Substitutions in a minibinder designed against an Actinomycetes cupin domain

The target was a cupin domain from Actinomycetes.

Target sequence: MTILVEWPPGHPGLPPHRHSGPSFGYVMEGALRFELEREPERVVEAGGTFWEPGGDVIHHQDGNALSDAPTRFVVTMVCAPGQPMLTVVDEEELKERAHLRAPRPSEG

Starting binder sequence: QEYYYVPDKDGKYGKIEKVSDYKLLLINILAQIRNGSFTDPEEKKIIKAIAKAKYDELKEVANDEELKILEDFINQ

Predicted structure:
């Protein structure tokens, strides 16, 4: 399944979530904040790519890195028919797994 | 055509659109071939499997240069 995503300026993206299977994407316009559990956050600029293994890996950040322009990106997801596109991770689980999150450039 | 709207705290809407455009799939696969790190061994395997499974559809939207890149990747 392929989706096209558009986040307006400053949009935080989806809450932390999981995908049942792998997915990969390409940034068409703008800059995407991209963070997986166990990996540091990075910014993927237009022309850039990303990969998610899926399974139990939490996708922590997929927001728009730009405060003044939209970000548009394409994602191809591998999931069985009838499976949800993603599952939101609740706050209790986020706390339990926080130690798996890579060090962030928090103050940025 | 399916759309999902994702509001932020200020009421601005993000949009997620399910697409059937094989050109977008092709562009995504080609971007992975050119720029993908492939540090996860499953990454190349999965992308190659998709390219094989959708080859007939991707062939119809690819130009000659794109098709050569796709075919070379599939046969690695």
């Amino acid at each position: 399944m392929t989706i096209l995503v558009e986040w307006p300026p400053g949009h935080p993206g989806l809450p932390p979530h999981r995908h049942s299977g792998p997915s990969f994407g390409y940034v068409m316009e703008g800059a995407l904040r991209f963070e997986l559990e166990r990996e540091p956050e990075r910014v993927v600029e237009a022309g850039g790519t990303f990969w998610e293994p899926g399974g139990d890996v939490i996708h922590h950040q997929d927001g728009n890195a730009l405060s003044d322009a939209p970000t548009r990106f394409v994602v191809t997801m591998v999931c069985a028919p009838g499976q949800p596109m993603l599952t939101v991770v609740d706050e209790e689980e986020l706390k339990e797994r926080a130690h798996l999150r890579a060090p962030r450039p928090s103050e940025g | 055509q399916e759309y999902y709207y994702v509001p932020d705290k200020d009421g601005k809407y993000g949009k997620i659109e399910k697409v059937s455009d094989y050109k977008l799939l092709l562009i995504n696969i080609l971007a992975q071939i050119r720029n993908g790190s492939f540090t996860d061994p499953e990454e190349k395997k999965i992308i190659k499997a998709i390219a094989k499974a959708k080859y007939d559809e991707l062939k119809e939207v690819a130009n000659d240069e794109e098709l050569k890149i796709l075919e070379d990747f599939i046969n690695q």

All structures and outcomes below were computed predictions, and none was measured in a laboratory.

1. I46A was predicted to be tolerated, and the starting design remained the incumbent. Ile46, in the binder's second helix, lay against target Pro22 and Trp51. Alanine still reached both, suggesting that a large side chain was unnecessary there.

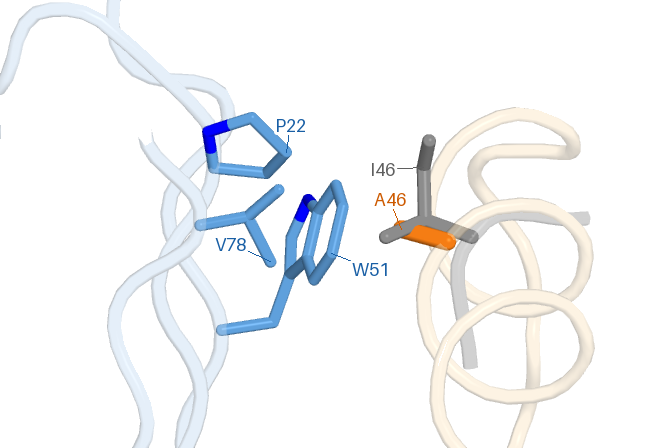
I46A beside target Pro22, Trp51 and Val78, with the old side chain gray, the new one orange and target residues blue. The close-ups each come from a single predicted structure, whose polar contacts are dashed; some don't hold up in repeat predictions, and the text doesn't count them.

2. Q32H+I46V ranked level with the incumbent and was not retained. In the binder's first helix, His32 reproduced glutamine's contacts with target Phe24 and Thr49 and its hydrogen bond to the Gly25 backbone. Binder Val46 still met target Pro22 and Trp51. The pose shifted, and binder Leu24 reached target Val74 without evident benefit.

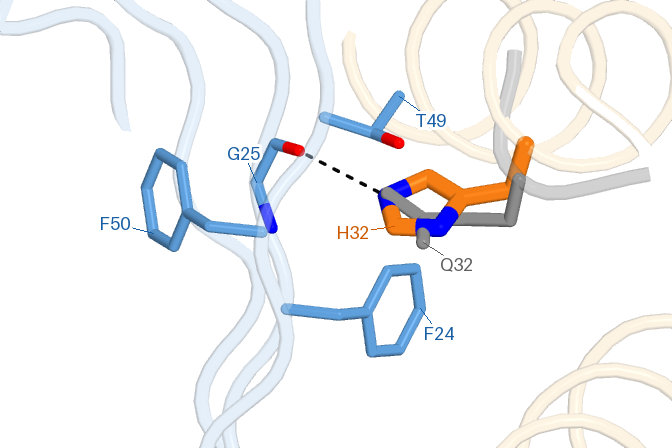
Q32H with target Phe24, Gly25, Thr49 and Phe50.

3. E43D left the ranking essentially unchanged and was set aside. In the binder's second helix, the shorter acid stayed against target Trp51 and formed a hydrogen bond to it, while binder Asp40 lost its own. One carboxylate apparently replaced another as the indole's partner.

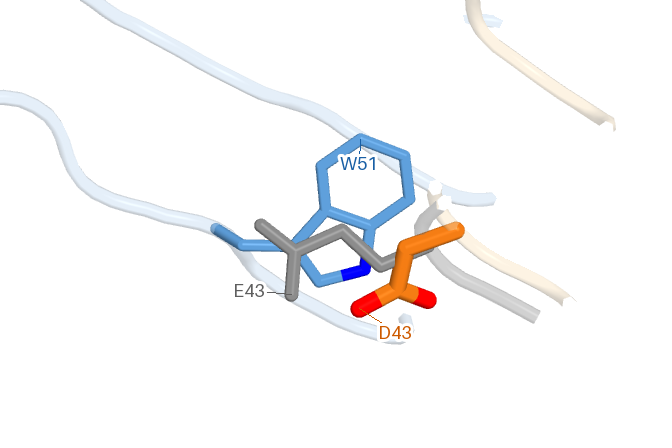
E43D next to target Trp51.

4. L25E+I46R scored far below the incumbent and was discarded. Binder Leu25, in the first helix, had touched target Thr76, and binder Ile46 had touched target Pro22 and Trp51. Neither replacement kept a stable contact. The binder moved, and its Asn28 came away from target Phe24 and Gly25. Charge at these packing positions was a plausible cause, although the two effects could not be separated.

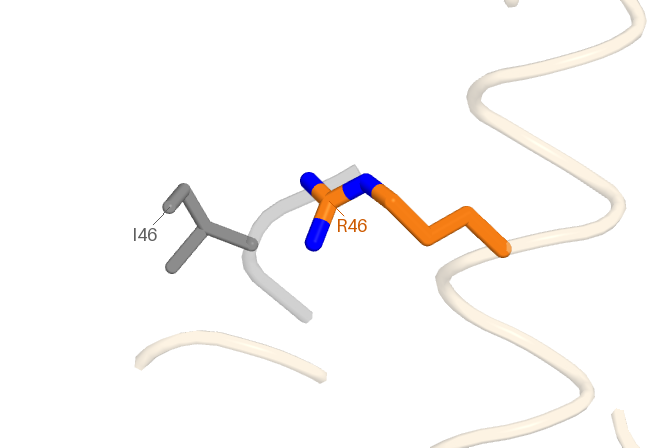
I46R with the old binder overlaid on the new pose and no target residue near enough to draw.

5. E17M+E43M was predicted to be neutral, so the incumbent stood. Met17, on the binder's second strand, kept the backbone pairing with target Leu4 and added packing against it. Binder Met43 extended beyond target Trp51 to Pro22 and Phe24. Possibly offsetting these gains, Trp51 lost its hydrogen bond to binder Asp40 and its contact with binder Ile46.

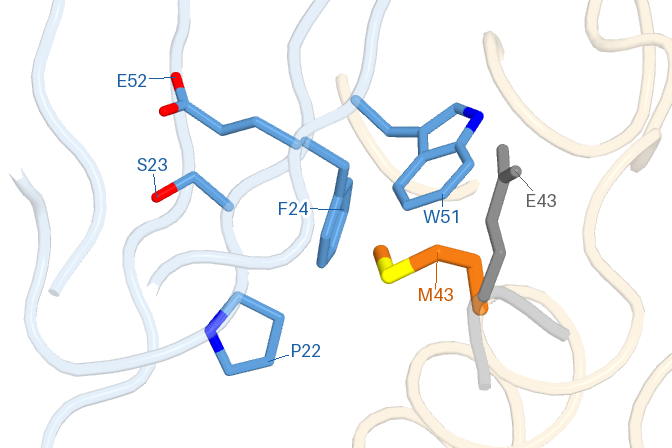
E43M among target Pro22, Ser23, Phe24, Trp51 and Glu52.

6. N28K was predicted to be severely damaging and was rejected. Asn28, in the binder's first helix, had nestled against target Phe24, Gly25 and Val74, hydrogen bonding to the Phe24 backbone and to Thr76. Lysine found no lasting partner, the pose changed, and binder Leu25 and Gln32 also lost contacts. A long, charged side chain probably could not fit so close to the target's strands.

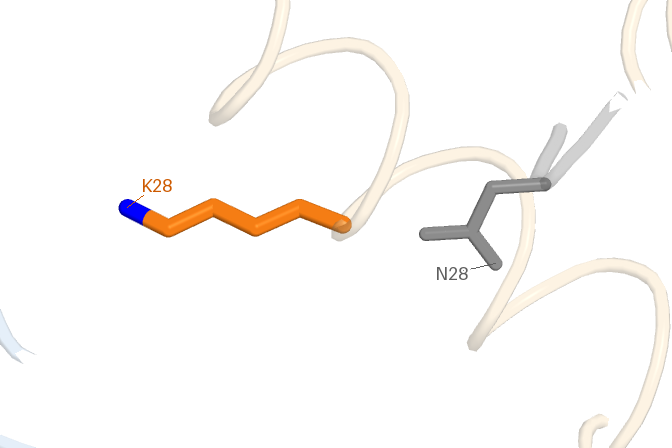
N28K with the old binder superimposed on the new pose and no target residue within drawing range.

7. K18T scored about the same as the incumbent and was not kept. On the binder's second strand, threonine touched target Met1 as lysine had, implying that the positive charge contributed little.

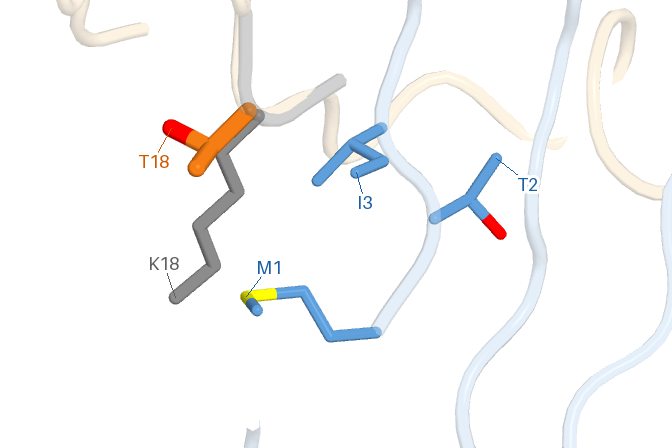
K18T alongside target Met1, Thr2 and Ile3.

8. V19Y+E43I ranked neither better nor worse, leaving the incumbent in place. On the binder's second strand, Tyr19 gave up valine's packing and backbone pairing with target Thr2 and leaned on target Leu4 instead. Binder Ile43 reached target Phe24 as well as Trp51, but the Trp51 hydrogen bond to binder Asp40 and contact with binder Ile46 disappeared. Gains and losses may have cancelled.

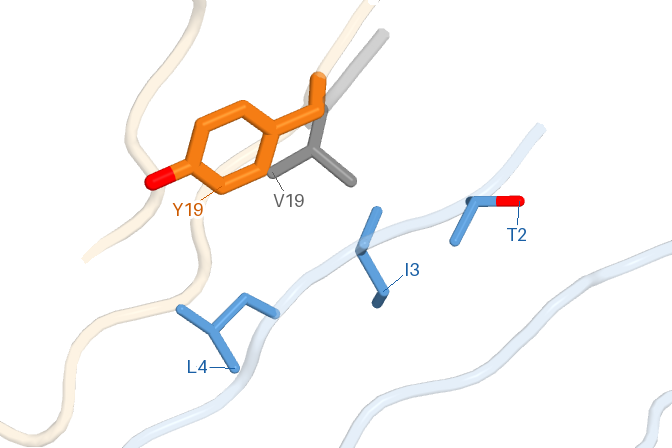
V19Y with target Thr2, Ile3 and Leu4.

9. Q32N was predicted to be advantageous, and this candidate became the incumbent. Binder Asn32 preserved the contacts with target Phe24 and Thr49 and the hydrogen bond to the Gly25 backbone. One helical turn away, binder Asn28 gained a hydrogen bond to the backbone of target Tyr26. Shortening the amide side chain by a methylene may have let the helix settle more favorably on that strand.

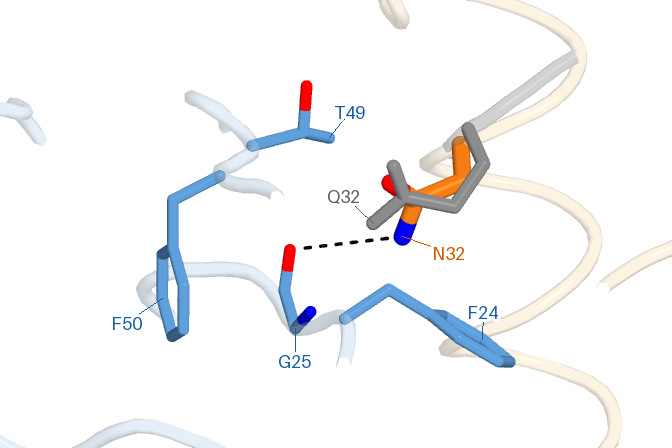
Q32N beside target Phe24, Gly25, Thr49 and Phe50.

10. E43F ranked worse than the new incumbent and was dropped. Binder Phe43 touched target Phe24 in addition to Trp51, and binder Asn35 and Ser37 gained hydrogen bonds to target Thr49. However, binder Asn32 left target Phe24, and binder Asn28 and Asp40 lost their respective hydrogen bonds to target Tyr26 and Trp51. The rigid ring may have crowded its neighbors in a way that methionine and isoleucine had not.

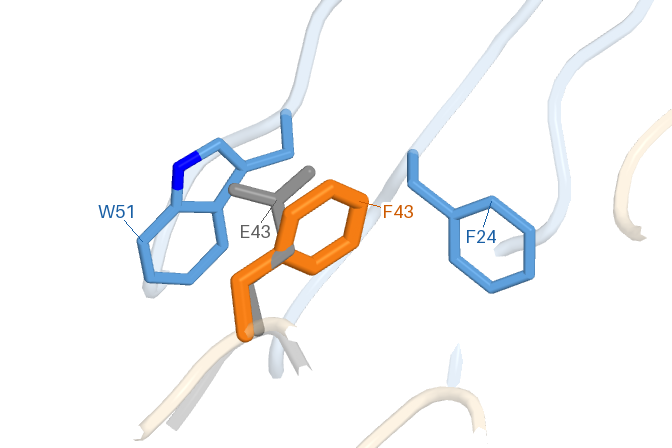
E43F with target Phe24 and Trp51.

11. E43A was predicted to be tolerated but was not adopted. Even alanine maintained the contact with target Trp51, so the acid at binder position 43 appeared dispensable. Elsewhere, binder Asn35 engaged target Thr49, while binder Asn32 lost touch with target Phe24.

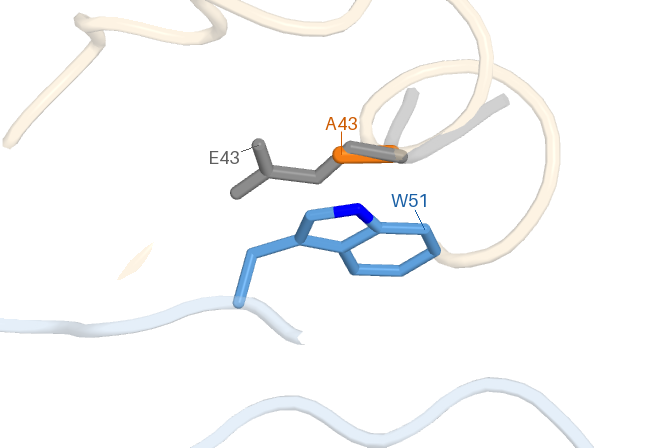
E43A beside target Trp51.

12. K18I+V19T scored above the incumbent, and both substitutions were carried forward with Q32N. Binder Ile18 spanned target Met1 and Ile3, whereas lysine had reached only Met1. Binder Thr19 kept the packing and backbone pairing with target Thr2, though not the Ile3 contact that valine made in the incumbent. Both new residues are beta-branched and suit a strand. Isoleucine plausibly matched its nonpolar partners better, but this candidate alone could not apportion the gain.

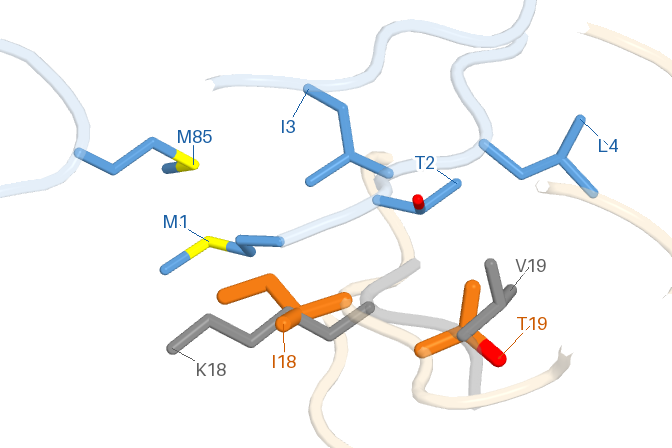
K18I+V19T with target Met1, Thr2, Ile3, Leu4 and Met85.

13. N28E ranked far worse and was rejected. Binder Glu28 remained at the interface, touching target Phe24, Gly25, Tyr26, Val74 and Val75 and hydrogen bonding to Thr76. Asparagine's bonds to the target's Phe24 and Tyr26 backbone vanished, however, as did some binder contacts with target Ile3 and Trp51. Burying a longer, charged side chain probably cost more than the wider packing returned.

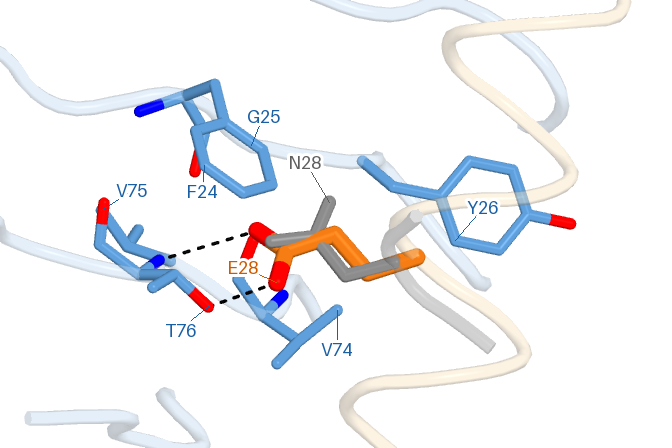
N28E among target Phe24, Gly25, Tyr26, Val74, Val75 and Thr76.

14. E42I made no appreciable difference to the ranking, and the incumbent was kept. Glu42, in the binder's second helix, had rested on target Trp51, which isoleucine only grazed. That contact therefore seemed peripheral.

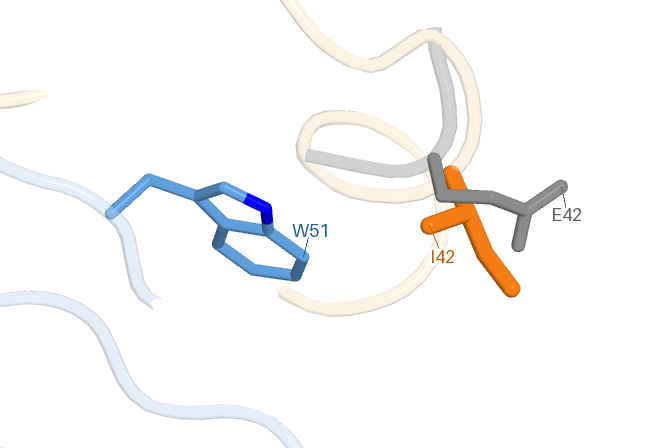
E42I near target Trp51.

15. N35L scored on a par with the incumbent and was not retained. Asn35, in the binder's first helix, had hydrogen bonded to the target's Gly47 backbone and to Thr49. Leucine, whose side chain cannot form such bonds, merely brushed both residues, suggesting that these polar contacts added little overall.

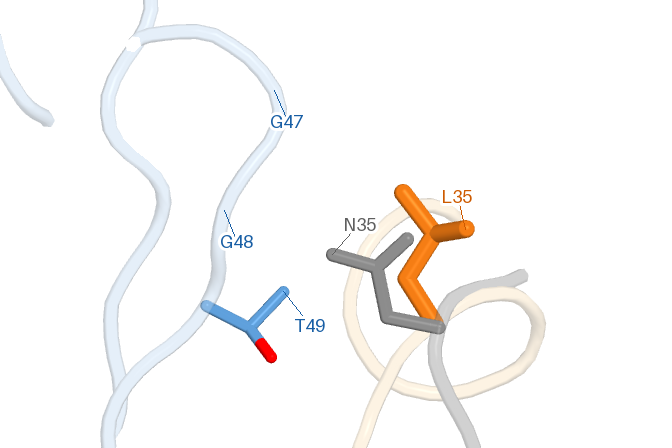
N35L with target Gly47, Gly48 and Thr49.

16. E17L+A31G was predicted to be tolerated, without displacing the incumbent. Binder Leu17 preserved the pairing with target Leu4, an interaction made by backbone atoms. In the binder's first helix, Ala31 had lain against target Tyr26, whereas glycine made only glancing contact with Tyr26 and Thr49. The methyl group appeared to be expendable.

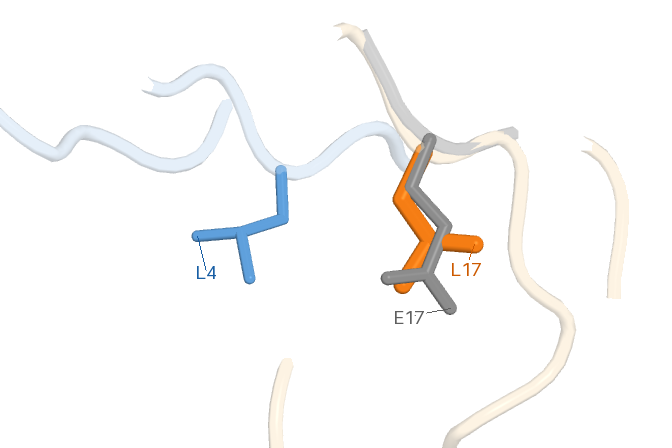
E17L next to target Leu4.

17. I47A ranked about equal to the incumbent and was set aside. Truncating this residue in the binder's second helix removed its contact with target Phe24, and binder Asp40 disengaged from target Trp51. Binder Phe38 came into contact with both aromatic residues, which may have compensated.

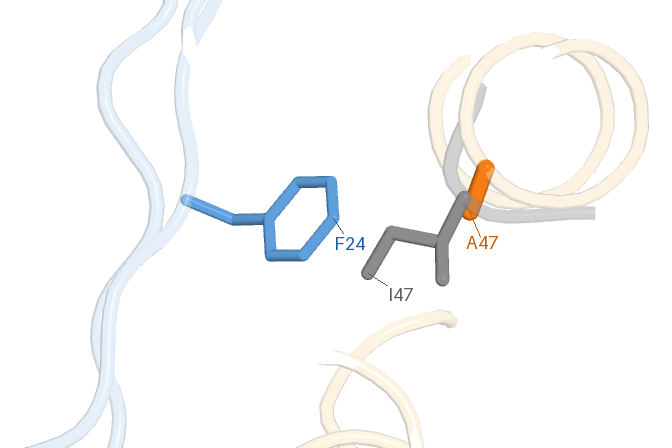
I47A with target Phe24.

18. N28V+A31G scored level with the incumbent and was not carried forward. Binder Val28 lacked asparagine's hydrogen bonds but fitted against target Phe24, Gly25, Tyr26 and Val74, while binder Gly31 again only skimmed the target. Set beside the lysine and glutamate results, this suggested that compactness and neutrality mattered more at position 28 than hydrogen bonding, although valine was tested only with Gly31.

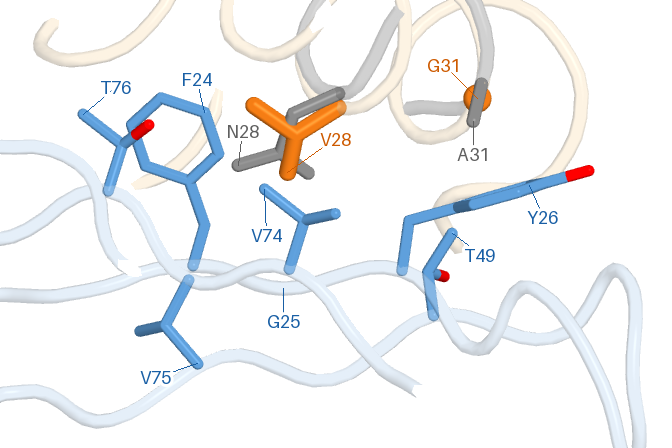
N28V+A31G with target Phe24, Gly25, Tyr26, Thr49, Val74, Val75 and Thr76.

19. I18T was predicted to be damaging, so binder Ile18 stayed. Threonine still touched target Met1 and Ile3, and the only contact lost lay between binder Leu24 and target Leu4, so the local contacts did not explain the decline. Since threonine had earlier matched lysine, isoleucine's greater hydrophobicity may have contributed to the gain in candidate 12.

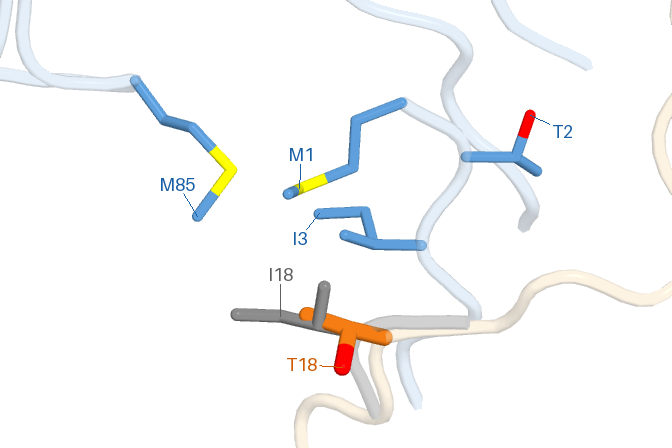
I18T beside target Met1, Thr2, Ile3 and Met85.

The best design overall was candidate 12, carrying K18I+V19T+Q32N. It ranked far better than the starting design, and its interface was predicted with confidence.

Final binder sequence: QEYYYVPDKDGKYGKIEITSDYKLLLINILANIRNGSFTDPEEKKIIKAIAKAKYDELKEVANDEELKILEDFINQ

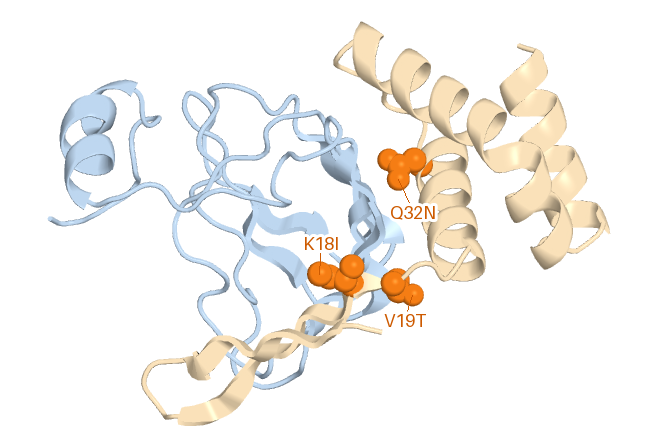
The final complex, with the target pale blue, the binder pale orange and side chains that differ from the start as orange spheres.

The predictions favored a binder that paired a strand with the target's N-terminal strand and laid a helix across target Phe24 to Tyr26. Binder Lys15, Glu17 and Thr19 formed backbone hydrogen bonds with target Glu6, Leu4 and Thr2, respectively. Binder position 17 accepted varied side chains, whereas position 18 favored isoleucine over threonine beside target Met1 and Ile3. Binder Val6 and Ile16 supplied nonpolar contacts with target Trp7 and Leu14 but were never varied.

On the binder's first helix, the predictions favored a compact, uncharged residue at position 28 and the short amide of asparagine at position 32, both close to the target backbone. The second helix covered target Pro22, Phe24 and Trp51 more permissively, accepting alanine individually at binder positions 43, 46 and 47. The changes predicted to be worth avoiding were long, charged side chains at binder position 28, charges introduced together at positions 25 and 46, and, less severely, phenylalanine at position 43.